The target was Activator of Hsp90 ATPase homologue 1/2-like C-terminal domain-containing protein, from Ramlibacter.

Target sequence: MAVSTLVRVTRAYACSAERVYDAWLEPATARRFLFTTPLHGEVVRCEIEPGIGGRFTVVDRRSLNDGEGWLDVVHTGRFLQLDRPRRIAFAFAVPTWSPAETTVIIDITPQGDGCDLVLRHDLGPEVDGDATVERAEQGWTQMLLALERALQDA

Starting minibinder sequence: SEEIARRVAALPPAERRFLRLVLAIVDPGDAGGPTRRELERASREMLKKASPEARRIYRDILREAYGPE

Predicted structure:
């Protein structure tokens, strides 16, 4: 039985929905949070072509030891929906591990002077159980925190 | 964990490099990380050649990252 597993994370931001929306699509801002890790990652390539059918590529370089090596993790997307400031949706793949595409949907709702962001990631049917869901939730949660920090430093 | 990192650091160079790669792959802040099955598939050939100690450390890394099987 092929049942998709959904990951849902949320975060409230003190800035406008437009600022949060634009941060996902502006390479100078996006490279500070998008698909990188706080421990080992450095985004070495961040290319974003906004628009339906447009693509993004984010390459996060992860060091293996003191300057002796690294692994480049390639993240790609294909925009499915762009409705500023309320929705970004893309087909997501990490070709380093698999060509399989999954769907990410980001909804941003204005709330007073700030906004609420809800991210949903359909992991598909080949999920290995609860730990995989928890890891994905943790990863998106860390990314949404990094987004907040990137906006505060602007 | 720090203990796992120390055990990896003590291995011969080829096994150390392999397990440091696995550790970088299972970074808990990684929204795009592989599933356990994807990582196991990618690791199979290296594990065939690995010492018993390297295999034990590998299993500990996966248990810590993905939980018990």
């Amino acid at each position: 039985m092929a049942v998709s597993t959904l990951v849902r994370v949320t975060r409230a931001y003190a800035c406008s929905a437009e600022r949060v929306y634009d941060a996902w699509l502006e390479p100078a801002t996006a490279r500070r949070f998008l698909f990188t890790t706080p421990l080992h990652g450095e985004v070495v390539r961040c290319e974003i072509e906004p628009g339906i059918g447009g693509r993004f590529t984010v390459v996060d370089r992860r060091s293996l030891n003191d300057g002796e090596g690294w692994l480049d993790v390639v993240h790609t997307g294909r925009f499915l929906q762009l409705d500023r400031p309320r929705r970004i949706a893309f087909a997501f793949a990490v070709p380093t591990w698999s060509p399989a595409e999954t769907t990410v949907i980001i909804d941003i709702t204005p709330q007073g002077d700030g906004c609420d962001l809800v991210l949903r990631h359909d992991l598909g049917p080949e999920v290995d159980g609860d730990a995989t869901v928890e890891r994905a939730e943790q990863g998106w949660t860390q990314m949404l925190l990094a987004l907040e920090r990137a906006l505060q430093d602007a | 964990s720090e203990e796992i990192a120390r055990r990896v650091a003590a291995l011969p160079p080829a096994e150390r490099r392999f397990l440091r790669l696995v550790l970088a792959i299972v970074d808990p802040g990684d929204a795009g990380g592989p599933t356990r099955r994807e990582l196991e598939r990618a690791s199979r050939e290296m594990l065939k050649k690995a010492s018993p100690e390297a295999r034990r450390i590998y299993r500990d890394i996966l248990r810590e990252a993905y939980g018990p099987e």

Every structure and binding outcome described here came from computational prediction rather than measurement.

The first variant introduced V26Q and T35H into the starting binder, which was the initial template (the best design so far). It read as a large loss in predicted affinity. The backbone of V26, on helix 2, had hydrogen-bonded to target R135, while loop residue T35 only grazed target T132. The variant could not be placed reliably on the target, so no new contacts explained the loss.

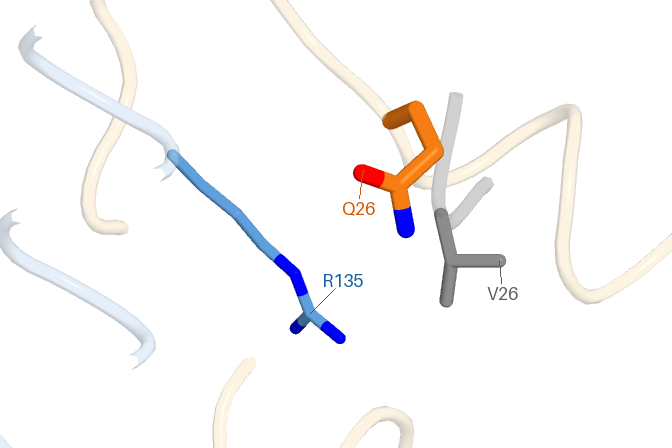
V26Q beside target R135, with the old side chain in gray, the new one in orange and the target's residues in blue. Here and below, any dashes link polar atoms that lie close in one sampled model; some don't hold up in repeat predictions, and the text doesn't count them.

The binder with A31S and A65I was expected to bind less avidly than the template. Loop residue 31 still lay against target G139 and W140, where a hydroxyl may have been costly to bury. On helix 4, residue 65 exchanged its backbone hydrogen bond to target R135 for packing. Either edit could have been responsible.

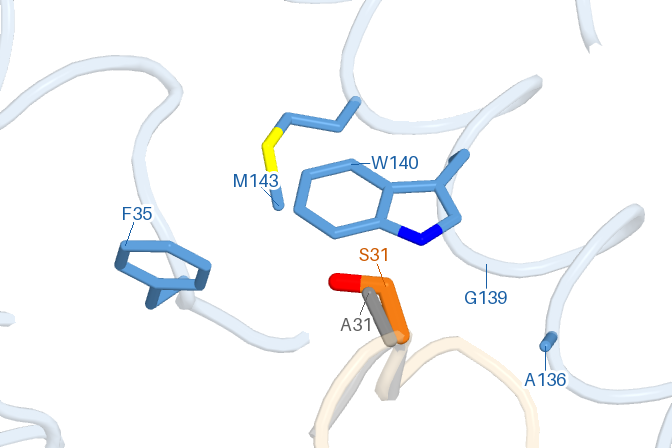
A31S among target F35, A136, G139, W140 and M143.

The pair I25N and D27Q amounted to a loss for modelled binding. I25 had rested on target L71 and W97; asparagine kept W97 and hydrogen-bonded to target R62, but left L71. Q27 bonded to target T37, while the backbone bonds from binder residues 26 and 27 to target R135 disappeared. The new polar contacts apparently did not compensate.

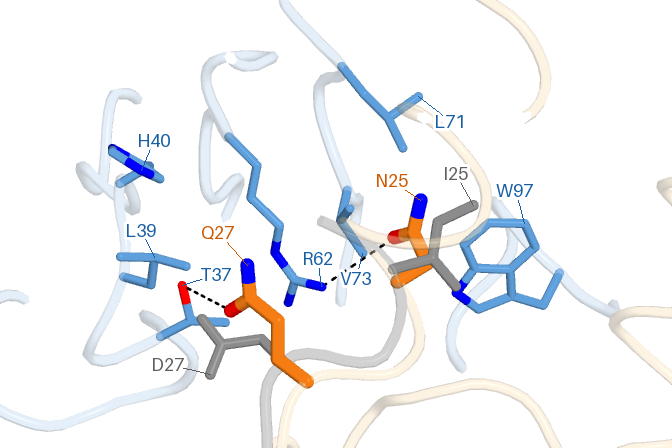
I25N and D27Q with target T37, R62, L71 and W97.

When V26Q and P34W were introduced, the predicted verdict was severe impairment. V26 had bonded to target R135 and P34 had leaned on target W97, but no dependable arrangement emerged for the variant. The recurrence of V26Q cast suspicion on that edit, although it was never tested alone.

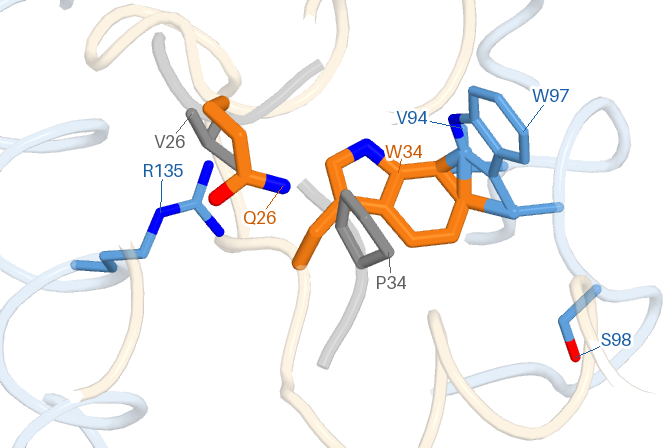
P34W and V26Q near target V94, W97, S98 and R135.

The reading for L21Y with V26W was a drop in computed affinity. Residue 21 moved from target L64 to target L71 and W97. W26 lost the backbone bond to target R135, and binder A65 and Y66 also let go of that arginine, suggesting that the bulky indole disturbed its surroundings.

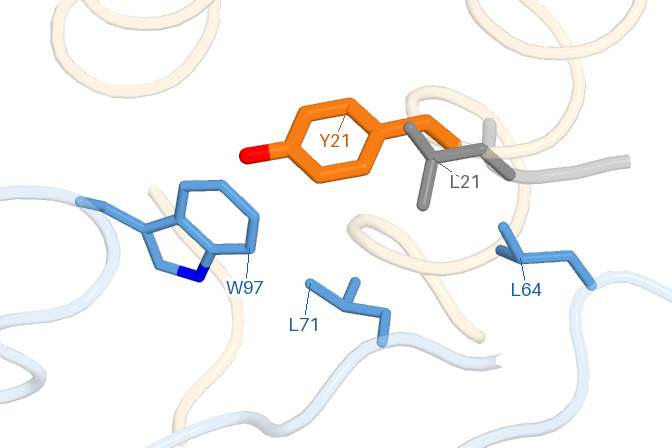
L21Y with target L64, L71 and W97.

The binder carrying I25M and G32A was predicted to bind more avidly than the template, and replaced it. G32 had only skimmed target F92, V94 and W97; alanine packed against F92 and made a backbone hydrogen bond to W97. Its methyl group may have filled a small space and steadied the loop. M25 kept target W97 but not L71, while binder R16 and R20 gained salt bridges to target E68 and D66, respectively. The contributions of the two edits could not be separated.

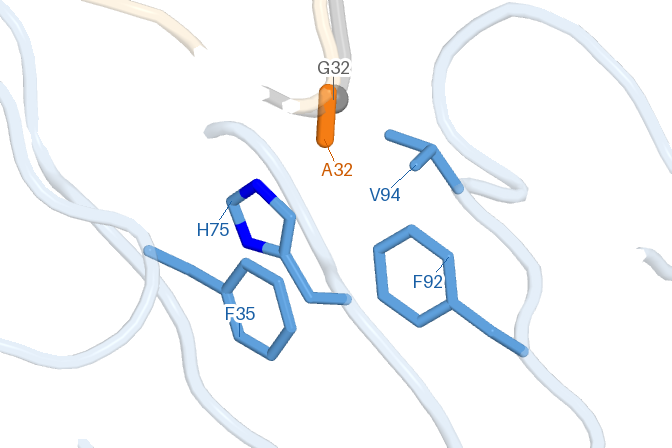
G32A among target F35, H75, F92 and V94.

Together, L21I, D27E and A31P represented a gain for predicted binding and were carried forward. I21 retained leucine's contacts with target L64 and L71. E27 kept target T37 and gave up a backbone bond to target R135, but its longer side chain reached target H40 for packing and hydrogen bonding. P31 added target M143 to the contacts alanine had made. The reach to H40 was a plausible, though unisolated, source of the gain.

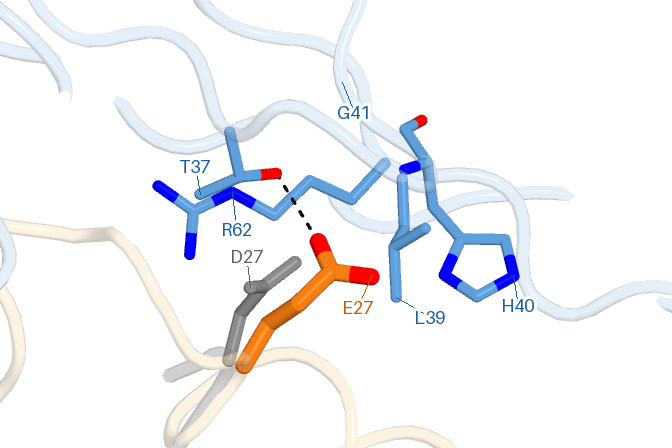
D27E beside target T37, L39, H40, G41 and R62.

With R20P and A32L in place, the verdict for modelled binding was heavy impairment. R20 had formed salt bridges with target D66 and E68; proline lost these and probably strained helix 2, since it lacks a backbone NH. L32 kept target F92 but traded target F35 for H121, and may have been too large for the site.

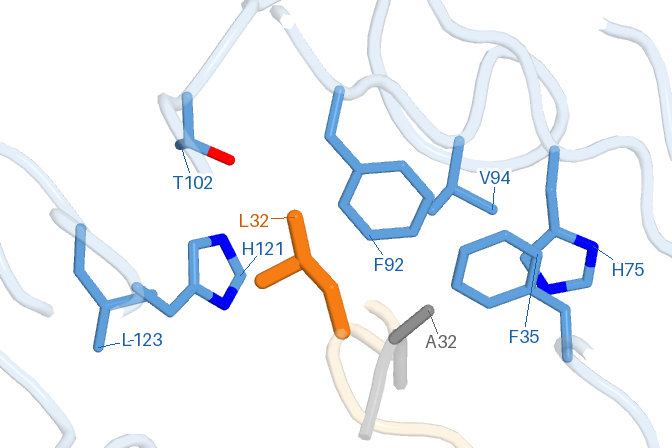
A32L among target F35, H75, F92, V94 and H121.

R16Y with A24V read as a decline in predicted affinity. Y16 touched target E68 but could not reproduce arginine's salt bridge. A24 had made a backbone bond to target R62 and contacted target L71; valine instead pressed against target R62 and L64. Binder R20 also lost its bridge to E68, so weaker charge pairing was a likely contributor.

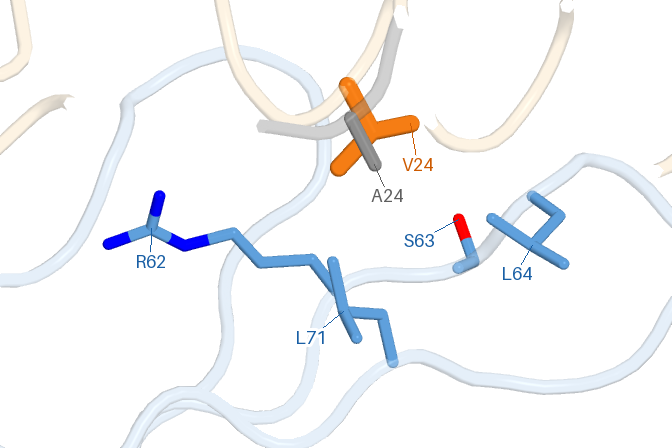
A24V with target R62, S63, L64 and L71.

The binder with P31A and A42L was expected to bind more avidly than the template, and took its place. Restoring A31 gave up target M143 but preserved packing on target G139 and W140. On helix 3, where A42 had made no lasting contact, leucine reached target W97, plausibly shielding more of its indole from water. Binder E27 also gained a backbone bond to target R135.

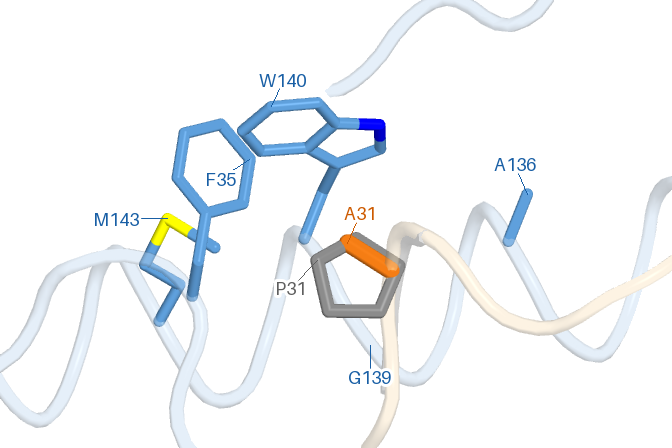
P31A beside target G139, W140 and M143.

R17Y with M25L counted as a loss for computed binding. R17 had hydrogen-bonded to the backbone of target E68, whereas tyrosine lay on target L64. L25 added target L71 to its W97 contact, but binder A24 lost L71 and binder A32 lost its backbone bond to W97. The extra packing seemingly did not repay the missing hydrogen bonds.

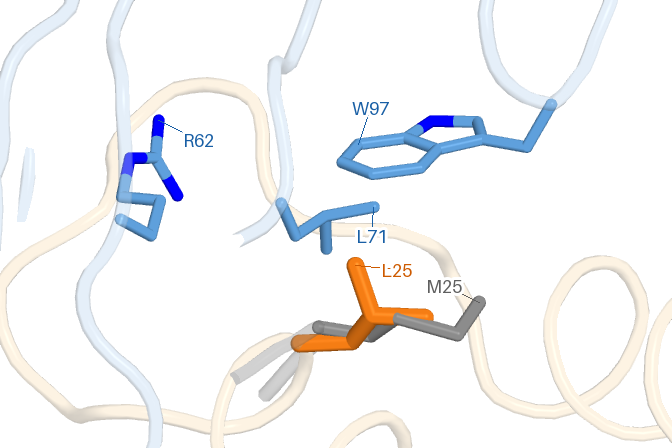
M25L with target R62, L71 and W97.

When M25I and A31P were introduced, the prediction was impaired binding. I25 still met target W97 and P31 again reached target M143, but binder A24 and E38 parted from target L71 and S98, respectively. Because proline had also appeared in an improved variant, its own effect remained uncertain.

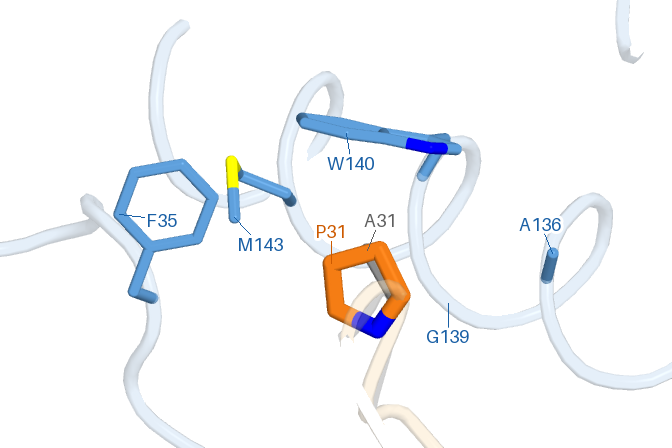
A31P beside target G139, W140 and M143.

The reading for M25E with E27Y was a fall in predicted affinity. E25 stayed against target W97, placing a carboxylate where methionine had offered a nonpolar surface. Y27 packed on target T37, H40 and R62 and bonded to the backbone of target S63, but lacked glutamate's hydrogen bonds to T37 and H40. Either change could have accounted for the fall.

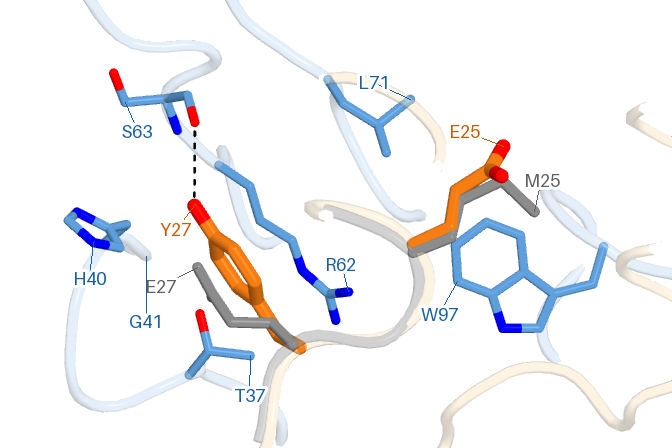
E27Y and M25E with target T37, H40, R62, S63 and W97.

The binder with A32S and R37A was predicted to bind about as avidly as the template, which was retained. S32 preserved alanine's contacts with target F92 and W97 and added a hydrogen bond to target H75. A37 forfeited the salt bridge to target D128. The effects may have cancelled, or both may have been small.

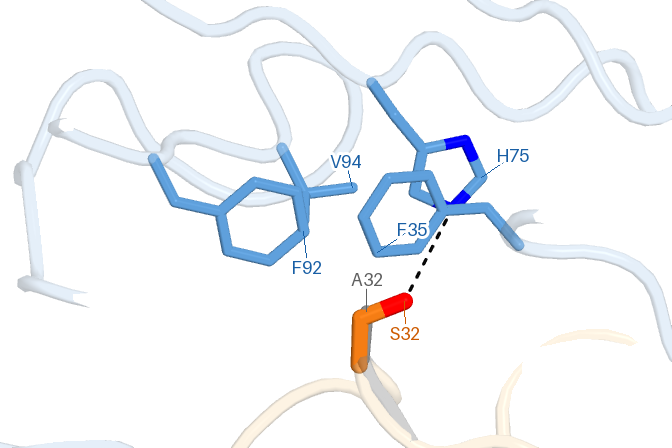
A32S among target F35, H75, F92 and V94.

R16H with A24Q amounted to a large loss for modelled binding. Residue 16 went from a salt bridge with target E68 to no persistent contact. Q24 hydrogen-bonded to target H40 and lay on target R62 and L64, but lacked alanine's backbone bond to R62. Binder R20 lost its bridges to target D66 and E68, and binder V26 its bond to target R135, suggesting that helix 2 sat less well along its length.

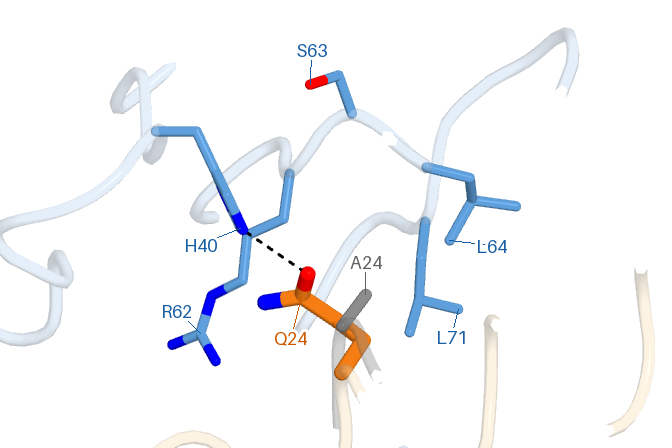
A24Q with target H40, R62, S63, L64 and L71.

Once P28M, G33M and P34T were introduced, the computed verdict was severe impairment. Residue 28 remained peripheral. G33 had merely brushed target W97, whereas methionine reached target F92, V94 and T102, and T34 loosened proline's hold on W97. The binder shifted, pulling its R16 from target E68 and its A24 from target R62 and L71. Replacing a glycine and two prolines probably reshaped the loop.

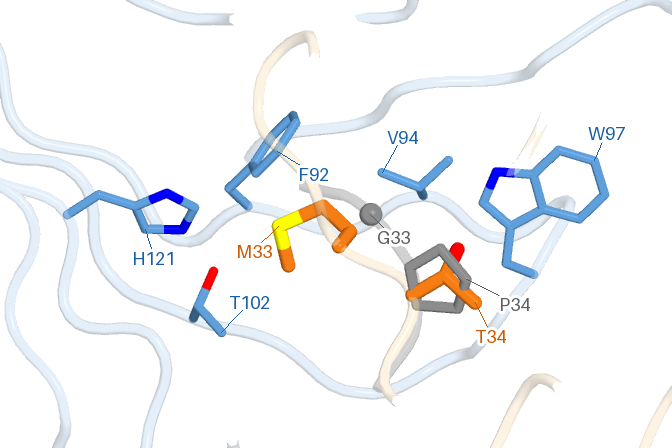
G33M and P34T near target F92, V94, W97 and T102, with the old binder laid onto the new pose.

The best design overall was the template established by P31A and A42L. It differed from the start by L21I, I25M, D27E, G32A and A42L, had a confidently modelled interface, and was predicted to bind far better.

Final sequence: SEEIARRVAALPPAERRFLRIVLAMVEPGDAAGPTRRELERLSREMLKKASPEARRIYRDILREAYGPE

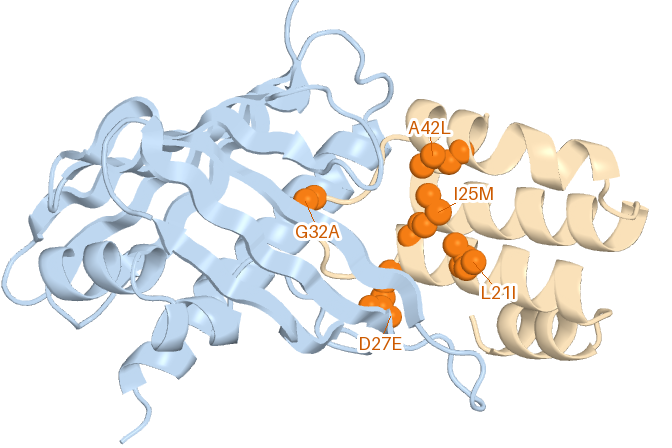
The whole final complex, with the target in pale blue, the binder in pale orange and side chains that differ from the start as orange spheres.

The predictions favored a binder whose helix 2 offered arginines to the target's acidic loop: R16 and R20 for salt bridges with the D66 and E68 patch, and R17 for the backbone of E68. Further along, they favored aliphatic I21 against target L64, a small A24 beside target R62 and L71, and V26 bonded through its backbone to target R135, on which binder Y66 also rested. Target W97 was best served by nonpolar surroundings from binder M25, P34 and L42. In the binder's loop, the preferred design used E27 to reach target T37 and H40, D30 to pair with target R62, A31 to lie on target G139 and W140, and a small residue at 32, alanine or perhaps serine, against target F92.

Since edits always came in groups, the cautions were inferences. The predictions disfavored removing the helix 2 arginines, putting proline at 20, enlarging residues 24 or 26, placing asparagine or glutamate at 25 or leucine at 32, and replacing binder P28, G33 and P34 together. New local contacts seldom helped predicted binding when they came at the expense of helix 2's hold on the target.